Mutations in an antibody Fv modelled against a DUF2000 domain-containing protein

The target is a DUF2000 domain-containing protein from Pseudomonadota, and the sequence used may represent one domain of it. The site takes in two helical stretches, neighbouring strand residues and the loop at the C-terminal end of the chain.

Target sequence: MGTKAVVILAEHLPVGLKANIAAVMGMSLGTHRPDLVGPSVATSDGMVAPGITTIPIPVLTAPGKYLSAIWAEGIDAGLDLMVPFTDAALRTKTYEEYTAKLTVVLASDMPVHGILLLGDKKSVNSLVGQLPLLS

Starting Fv: VH: QVQLVQSGAEVQKPGASVKVSCKASGYPLSLQNINWVRQATGQGLEWMGWMGSILRITGYAQKFQGRVTLTRNTSISTAYMELTSLRSEDTAVYYCATIDLDGDDFSHGFAYWGQGTLVTVSS VL: DIQLTQSPSSLSASVGDSVTITCRASQGIDKALAWYQQRPGKVPEVLIYAASTLQSGVPSRFSGSGSGTDFTLTISSLQPEDVATYYCQKSEGEPRTFGQGTRLEIK

Computed backbone of the complex, before any changes:
């Protein structure tokens, strides 16, 4: 039973924003699935590295319409976790502003700039298996 | 286990339309992303487009934009490719194809192919 | 759109030979390349994906290599059943362009 994680980013974002969005969604993954974070490791001279992911998290790119489709229609795919990074998150400075903006819009009307998916291989591949890796 | 079975050969006149079906088994069509590829006699393979099974999105090769429409009927596990305004150069075998959904990596090729449907356009 | 150019267009070789077919992409595609075999009168079958990963059930005499723009399919001990046309394909994104094909015949 294979579990697959993937980050999808809108293809026309600046590289710094792509990196930030991936980091933000990775923080949410680590909180919802702390079992995917490995133990701390020390170097031979005692420098401790905190644990990081135990599974690969490849990063793909897609046009914005594919991201909107994944957000709006991917709920029925049986995923373990779907973390969207919406335009509301991009355009606000506080979490309170973010939640206020989200509560007054339809999901179909909110642009999505990134999505993290976690689920079984078939479900993930069905949604995004044809998308290109970020290069 | 995944099988794609296509409708039979078609003969059409220039200016007409054709609709080729592709019936899927092994996985529910609701999970499969169906690609369409054609091959004129003695020629190479040409990717035409795809339709996402869950996402209701389509992508078409630029050459076919405006002439090809991809649809599906999940209740009978069948995908369709319709090509309009047919010309003699559209004479080809048309295939449906899909990736292996059990794959570990990305960048998969098409692991499963239909048997092909010959479409002949002649006046 | 990305163009894939195969070389040679055709070749003839003897059973037991090692043969090499190349595919060149007009832009970098990392490792997003698949190889297919199409035997006469048959549908295409994938041999290799992600440039070098052998599809399940494909004999180990087939191998692939390359990254970026230059890719190679190698058949290390040619068998009579390897008579076919071989195609490369960009195996991600849109368009999923095919190369023009390489016809292989046995002497």
């Amino acid at each position: 039973m294979g579990t697959k994680a993937v980050v999808i980013l809108a293809e026309h974002l600046p590289v710094g924003l792509k990196a930030n969005i991936a980091a933000v969604m990775g923080m949410s993954l680590g909180t919802h699935r702390p079992d995917l974070v490995g133990p701390s490791v020390a170097t031979s001279d005692g420098m401790v590295a905190p644990g990081i992911t135990t599974i690969p998290i490849p990063v793909l790119t897609a046009p914005g319409k594919y991201l909107s489709a994944i957000w709006a229609e991917g709920i029925d795919a049986g995923l373990d976790l779907m973390v969207p990074f919406t335009d509301a998150a991009l355009r606000t400075k506080t979490y309170e502003e973010y939640t206020a903006k989200l509560t007054v819009v339809l999901a179909s009307d909110m642009p999505v700039h990134g999505i993290l998916l976690l689920g079984d291989k078939k479900s993930v591949n069905s949604l995004v298996g044809q998308l290109p890796l970020l290069s | 286990q995944v099988q794609l079975v296509q409708s039979g050969a078609e003969v059409q006149k220039p200016g007409a339309s054709v609709k080729v079906s592709c019936k899927a088994s092994g996985y529910p069509l609701s999970l499969q992303n169906i690609n369409w590829v054609r091959q004129a006699t003695g020629q190479g393979l040409e990717w035409m487009g795809w339709m996402g099974s869950i996402l209701r999105i389509t992508g078409y090769a630029q050459k076919f934009q405006g002439r090809v429409t991809l649809t599906r009927n999940t209740s009978i596990s069948t995908a369709y490719m319709e090509l309009t305004s047919l010309r003699s150069e559209d004479t080809a075998v048309y295939y449906c194809a899909t990736i292996d959904l059990d794959g570990d990596d990305f960048s998969h090729g098409f692991a499963y192919w239909g048997q092909g449907t010959l479409v002949t356009v002649s006046s | 759109d990305i163009q894939l150019t195969q070389s040679p267009s055709s070749l003839s070789a003897s059973v037991g030979d090692s043969v090499t077919i190349t595919c060149r992409a007009s832009q970098g595609i990392d490792k997003a390349l698949a190889w297919y075999q199409q035997r006469p009168g048959k549908v295409p079958e994938v041999l290799i994906y992600a440039a070098s990963t052998l599809q399940s059930g494909v004999p180990s005499r087939f191998s692939g290599s390359g990254s970026g723009t230059d890719f190679t399919l190698t058949i290390s001990s040619l068998q009579p059943e390897d008579v076919a046309t071989y195609y490369c394909q960009k195996s991600e994104g849109e368009p999923r362009t095919f190369g023009q094909g390489t016809r292989l015949e046995i002497k």

None of these antibodies has been made or assayed, so every structure and binding effect is a computed prediction. Numbering is sequential along each chain and follows no antibody scheme. Antibody residues are prefixed VH or VL, and unprefixed residues belong to the target. Each variant is built on and compared with the template, meaning the best design up to that point.

In the starting model, CDR-H2 lies against the helical residues Tyr66, Ala69, Ile70 and Leu127, while CDR-H1 touches Lys122 and Ser126. CDR-H3 runs past Lys121, Lys122 and Asn125 to the strand residues Lys4, Val6 and Leu60. CDR-L3 meets the terminal loop from Gln130 to Leu133.

(1) VH N33S is predicted to be harmful. In the template, VH Asn33 of CDR-H1 hydrogen-bonds to the backbone of Ser126. Serine is also polar but shorter, and its hydroxyl may not reach the same partner. The variant cannot be placed on the target with confidence, so this explanation rests on the old contact alone. The template is unchanged.

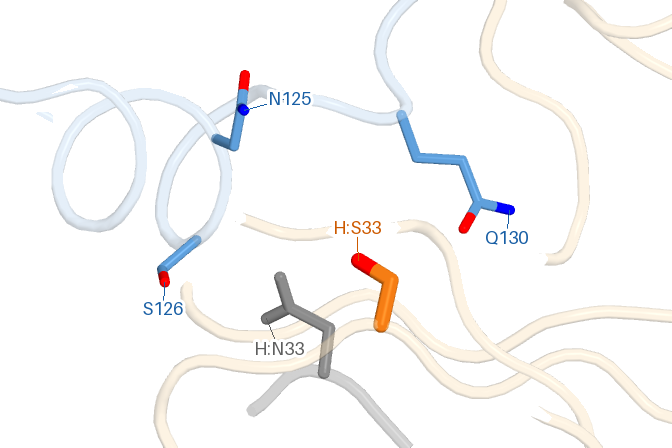
VH N33S near Asn125, Ser126 and Gln130, with the old side chain in gray, the new one in orange and target residues in blue. Throughout, dashed lines are the polar contacts of just the one model drawn; the discussion ignores those that don't recur across predictions.

(2) With VH L55Y/L101E, computed binding goes down sharply. VH Leu55 in CDR-H2 sits on a nonpolar patch formed by Ala69, Ile70 and Leu127. VH Leu101 in CDR-H3 rests against Lys122, Asn125 and Ser126, and its backbone hydrogen-bonds to Asn125. Tyrosine may be too bulky for the first site, and glutamate may be a poor substitute for nonpolar packing at the second, despite the nearby lysine. No reliable binding geometry emerges, and the two effects cannot be separated. Both leucines stay.

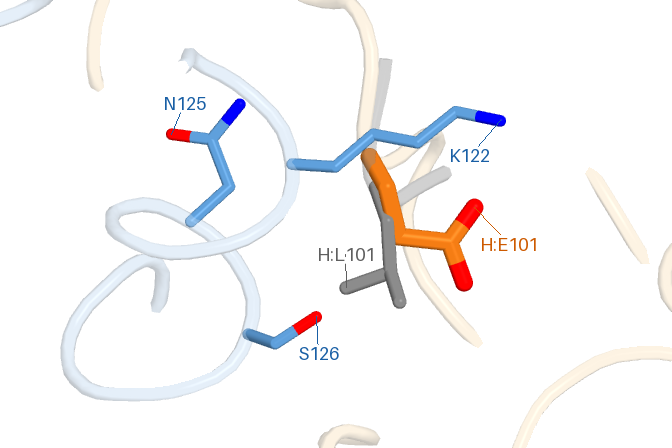
VH L101E, shown with Lys122, Asn125 and Ser126.

(3) VH Y27L/VL E92D increases predicted affinity. Each new residue keeps the contacts of the old one: VH Leu27 in CDR-H1 lies against Lys122, and VL Asp92 in CDR-L3 touches Pro132 and hydrogen-bonds to the Leu133 backbone. The differences appear elsewhere. VH Asn33 now contacts Gln130, the VH Thr58 backbone bonds to Tyr66, and VH Leu101 forms a main-chain hydrogen bond with Lys122, although VH Trp50 loses contact with Tyr66. The smaller side chains may let the loops settle more closely, but neither mutation can be credited alone. Both enter the template.

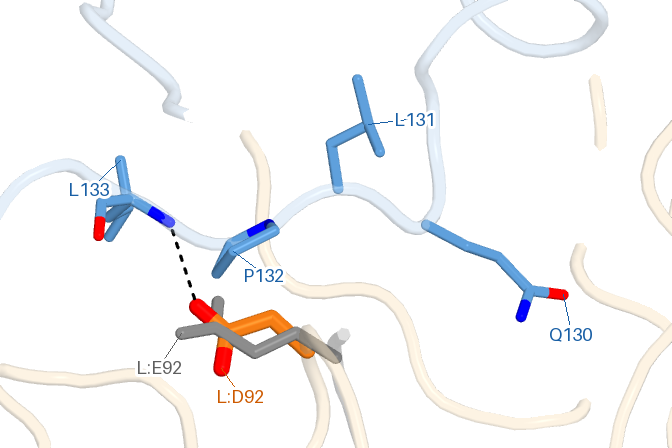
VL E92D beside the target loop from Gln130 to Leu133.

(4) VH I54Q leaves the modelled interaction about as strong as before. VH Ile54 in CDR-H2 contacts Ala69, Ile70, Glu73 and Leu127, whereas glutamine retains only Glu73. VH Leu31 meanwhile gains packing against Ser126. That these nonpolar contacts can go at no evident cost suggests that the position contributes little through hydrophobic burial. The mutation is not carried into the next variant.

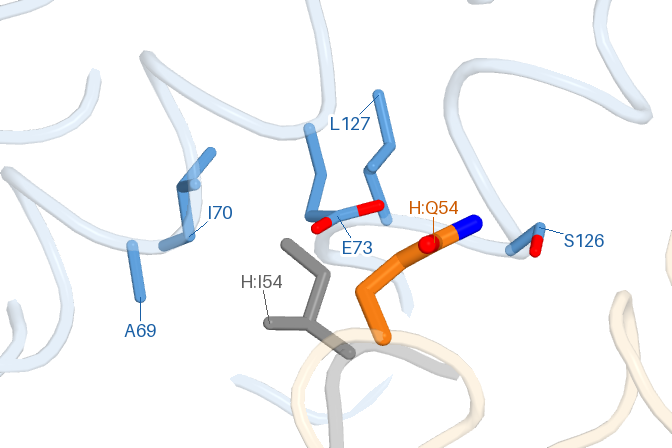
VH I54Q with Ala69, Ile70, Glu73, Ser126 and Leu127.

(5) For VH G52N, the predicted effect is positive. VH Gly52 in CDR-H2 has no side chain and makes no consistent contact. Asparagine hydrogen-bonds to Tyr66 and to the backbone of Ser126 and Leu127, bridging the two helical parts of the site. Around it, VH Trp50 regains Tyr66, and VH Leu55 adds Tyr66 and Ala69. These gains apparently outweigh the loss of the bonds from VH Ser53 to Ser126 and of the contact between VH Ile54 and Ala69. A short amide seems well suited to polar groups that glycine could not reach. This variant becomes the template.

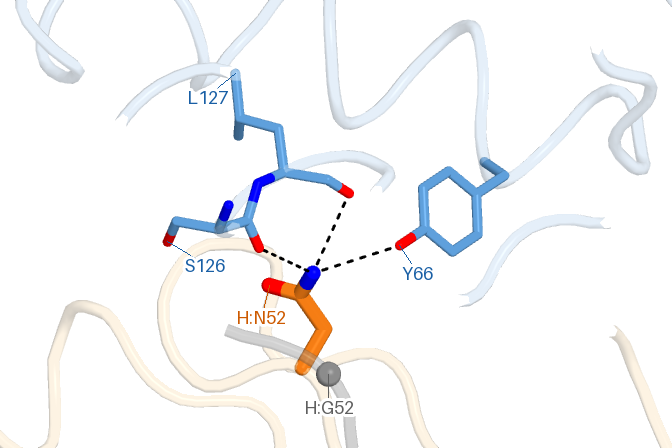
VH G52N with Tyr66, Ser126 and Leu127.

(6) VH I57N makes the modelled interaction much weaker. VH Ile57 in CDR-H2 lies against Tyr66 and Ala69, but asparagine only grazes Tyr66. Although VH Ile54 picks up Glu73, VH Trp50 loses Tyr66, and both VH Leu31 and VH Asn33 lose their hydrogen bonds to Ser126. An aromatic ring and a methyl group offer a nonpolar surface that probably suits isoleucine far better than an amide, and the disturbance extends into CDR-H1. Isoleucine is kept.

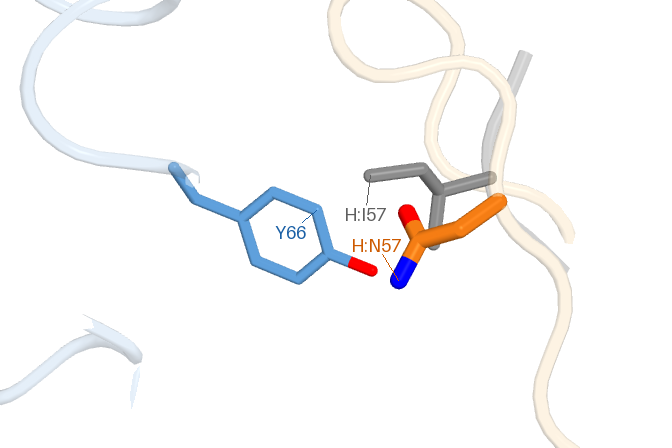
VH I57N next to Tyr66, with the previous Fv superimposed on the new pose.

(7) VH W50G/S107R is predicted to be very harmful. VH Trp50 in CDR-H2 spans Tyr66 and Gln130, and glycine holds neither. In CDR-H3, VH Arg107 packs against Leu133, which serine hardly reached. Elsewhere VH Ile54 gains contacts, but the bonds from VH Asn33 to Ser126 and from VH Asn52 to Tyr66 disappear, as does the contact of VH Ile57 with Ala69. A cavity left by the indole ring is a plausible cause, though the arginine may also contribute. Neither mutation is retained.

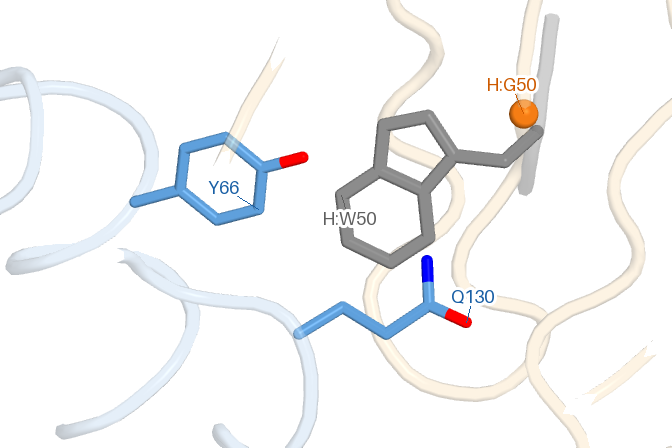
VH W50G with Tyr66 and Gln130.

(8) With VH L101R/D102T, predicted affinity decreases greatly. In the template, VH Leu101 lies against Lys122 and Asn125, while VH Asp102 forms a salt bridge with Lys122. The mutations remove a negative charge and add a positive one beside Lys121 and Lys122, which would be expected to replace attraction with repulsion. The model gives no trustworthy placement in which to check this. Charge need not be the whole explanation, since variant 2 put an acid at VH position 101 and also fared badly, albeit with a different second mutation. The template stands.

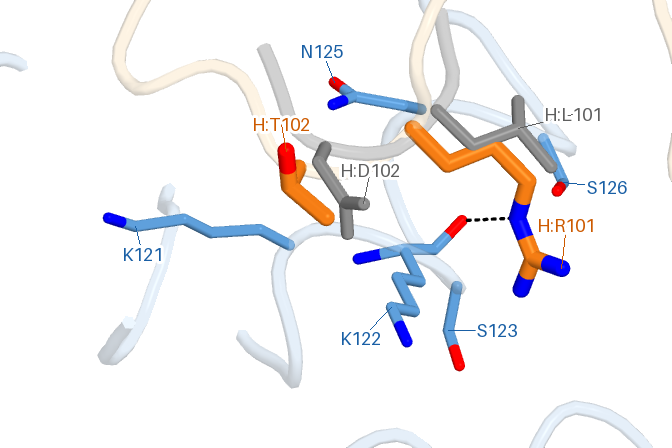
VH L101R/D102T beside Lys121, Lys122, Ser123, Asn125 and Ser126.

(9) VH L55M lowers computed binding. Methionine keeps the contacts of VH Leu55 with Tyr66, Ala69 and Ile70 but loses Leu127. VH Trp50 and VH Asn52 both disengage from Tyr66, and VH Asn33 from Gln130. The bonds from VH Ser53 to Ser126 return and VH Ile54 touches Glu73, evidently without making up the difference. Both residues are hydrophobic, so shape probably matters here, with branched leucine fitting between the helices better than a flexible, unbranched chain. Leucine remains.

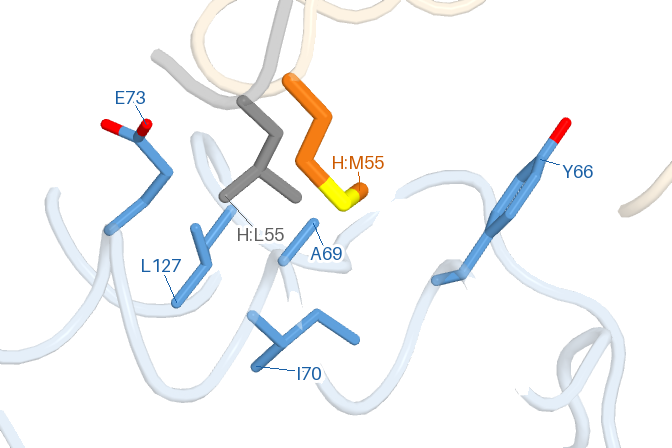
VH L55M with Tyr66, Ala69, Ile70, Glu73 and Leu127.

(10) The predicted effect of VH R56P/VL R96I is negative. VH Arg56 in CDR-H2 forms a salt bridge with Glu73, which proline can only rest against. VL Arg96 in CDR-L3 packs on Gln130 and hydrogen-bonds to its backbone, whereas isoleucine scarcely reaches it. VH Asn33 and VH Ile99 also lose Gln130, and at Ser126 the VH Asn52 bond gives way to contacts from VH Ser53 and VH Leu101. Either lost arginine interaction could explain the result, and proline may also constrain its loop. Both arginines are kept.

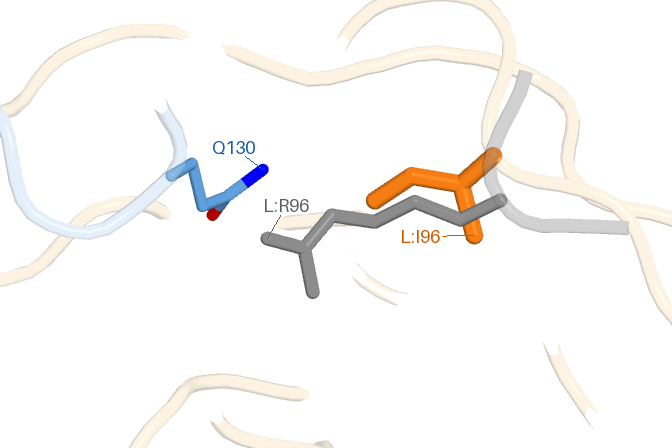
VL R96I next to Gln130.

(11) For VH W50Q/VL R96T, the modelled interaction gets weaker. VH Gln50 only brushes Tyr66 and Gln130, and VL Thr96 has no lasting contact, so Gln130 loses close packing from both chains. VH Leu31 and VH Asn33 lose their bonds to Ser126, and VH Asn52 its bond to Tyr66, despite added packing by VH Ile54 and VH Leu101. Taken with variants 7 and 10, this suggests that large side chains are needed around Gln130, although neither position is tested alone. The template does not change.

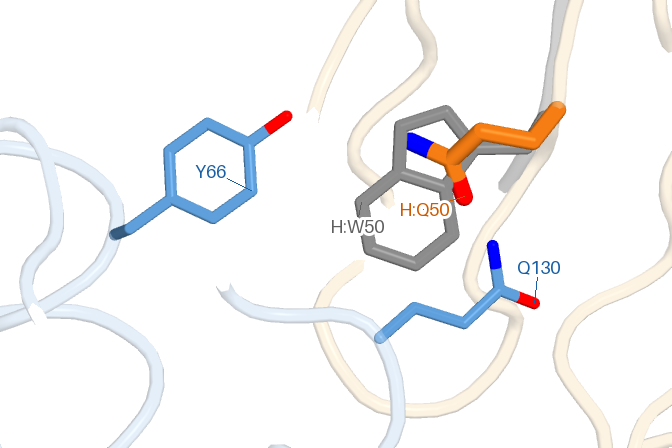
VH W50Q with Tyr66 and Gln130.

(12) With VH R56W/D102S, computed binding goes down. Two salt bridges are removed. VH Trp56 finds no steady partner in place of Glu73, and VH Ser102 makes only marginal contact with Lys121, Lys122 and Asn125. VH Leu27 also loses Lys122, while VH Ile54 and VH Leu101 gain Ser126. The result is consistent with a role for charge pairing, but the share of each bridge is unknown. Neither mutation is adopted.

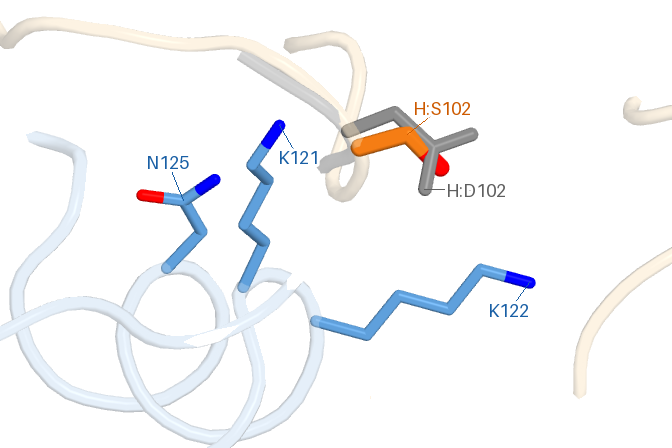
VH D102S with Lys121, Lys122 and Asn125.

(13) VH I54Q/F106M is predicted to be helpful. VH Gln54 keeps the isoleucine's contact with Leu127 and adds a hydrogen bond to Ser126. In CDR-H3, VH Phe106 lies against Lys4, Val6, Pro58, Leu60, Val128 and Gly129. Methionine keeps Pro58, Leu60 and Gly129, gives up the others and reaches Leu133, while VH Leu101 gains Ser126. Its flexibility may suit this largely nonpolar pocket. The neutral result of VH I54Q in variant 4 might point to methionine as the cause, but that template lacked VH Asn52 and the glutamine made no bond to Ser126, so both may contribute. The pair joins the template.

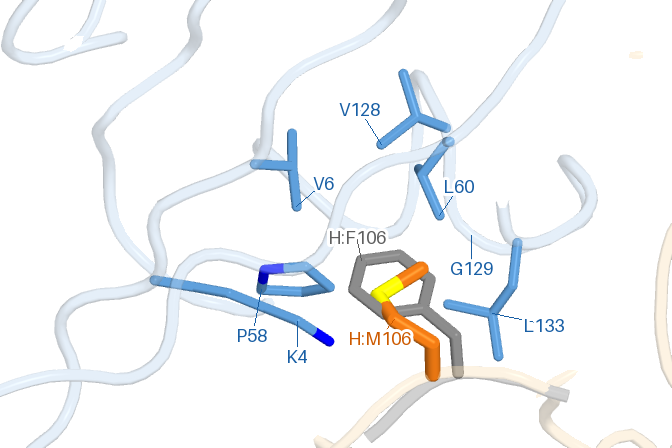
VH F106M with Lys4, Val6, Pro58, Leu60, Val128, Gly129 and Leu133.

(14) VH L31I/VL D92E is predicted to be harmless, with no clear gain either. VH Ile31 in CDR-H1 keeps the backbone hydrogen bond to Ser126, an interaction that needs no particular side chain, although both it and VH Leu101 cease to pack on that residue. VL Glu92, the starting residue, makes the same contacts with Pro132 and Leu133 as aspartate. Either acid therefore seems acceptable, which hints, without proof, that VH Y27L mattered more in variant 3. The template is retained.

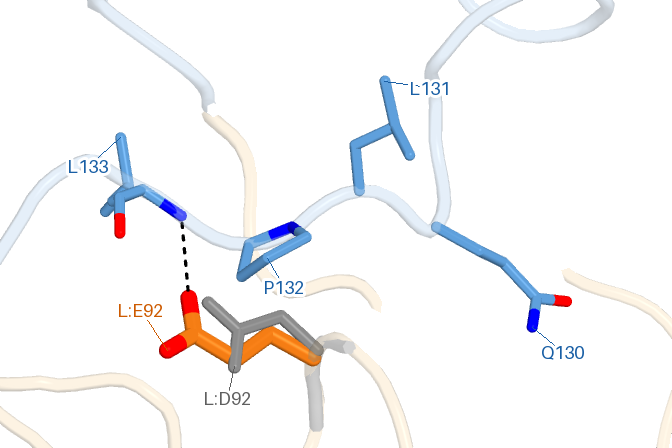
VL D92E alongside Gln130, Leu131, Pro132 and Leu133.

(15) With VH N33G/I99V, predicted affinity decreases steeply. VH Asn33 bonds to the Ser126 backbone and packs on Gln130, whereas glycine offers only a main-chain bond to Gln130. In CDR-H3, VH Val99 keeps Gln130 but, being shorter than isoleucine, loses Gly129. VH Leu27, VH Leu31 and VH Trp50 lose their interactions with Lys122, Ser126 and Tyr66, respectively, with apparently little compensation from new contacts at Glu73 and Lys121. Variant 1 also suffered when VH Asn33 was shortened, which implicates that position, though valine may add to the loss. Both mutations are discarded.

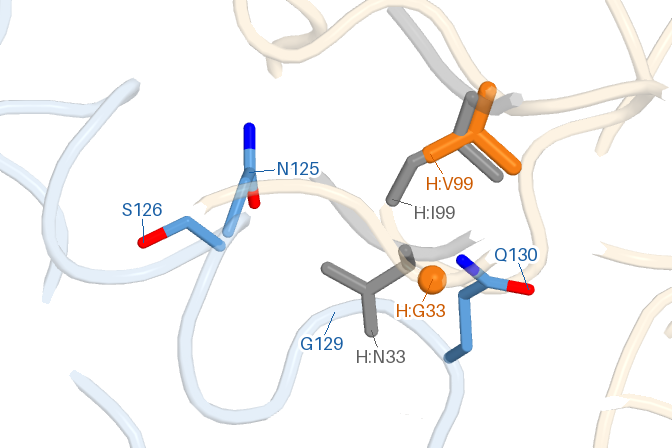
VH N33G/I99V with Asn125, Ser126, Gly129 and Gln130.

The best design overall is variant 13, which carries VH Y27L/G52N/I54Q/F106M and VL E92D. Its predicted binding is far better than that of the starting Fv, and its interface is modelled with confidence.

Final Fv: VH: QVQLVQSGAEVQKPGASVKVSCKASGLPLSLQNINWVRQATGQGLEWMGWMNSQLRITGYAQKFQGRVTLTRNTSISTAYMELTSLRSEDTAVYYCATIDLDGDDMSHGFAYWGQGTLVTVSS VL: DIQLTQSPSSLSASVGDSVTITCRASQGIDKALAWYQQRPGKVPEVLIYAASTLQSGVPSRFSGSGSGTDFTLTISSLQPEDVATYYCQKSDGEPRTFGQGTRLEIK

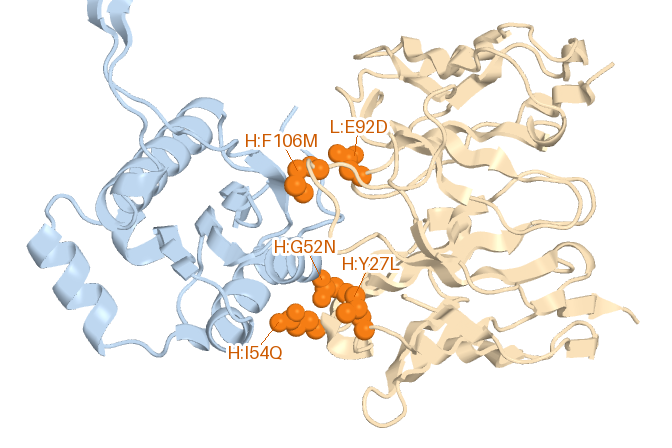
The final complex, with the target in pale blue, the Fv in pale orange and the side chains that differ from the start as orange spheres.

For this target, the predictions favor short amides at VH positions 33 and 52, where they reach the backbone of Ser126 and, from position 52, Leu127 and the Tyr66 side chain. The nonpolar surface of Tyr66, Ala69, Ile70 and Leu127 is best served by branched aliphatic residues, VH Leu55 and VH Ile57. Evidence from paired mutations further favors large side chains at Gln130 (VH Trp50 and VL Arg96), leucine at VH position 101, and complementary charges, with VH Asp102 facing Lys122 and VH Arg56 facing Glu73. Methionine at VH position 106 suits the pocket by Pro58 and Leu60, at least alongside VH Gln54. VH positions 31 and 54 and VL position 92 tolerate some variation. The predictions argue against shortening VH Asn33, making VH position 57 polar or reshaping VH Leu55, and less directly against charging VH position 101, removing the salt bridges or shrinking the side chains that surround Gln130.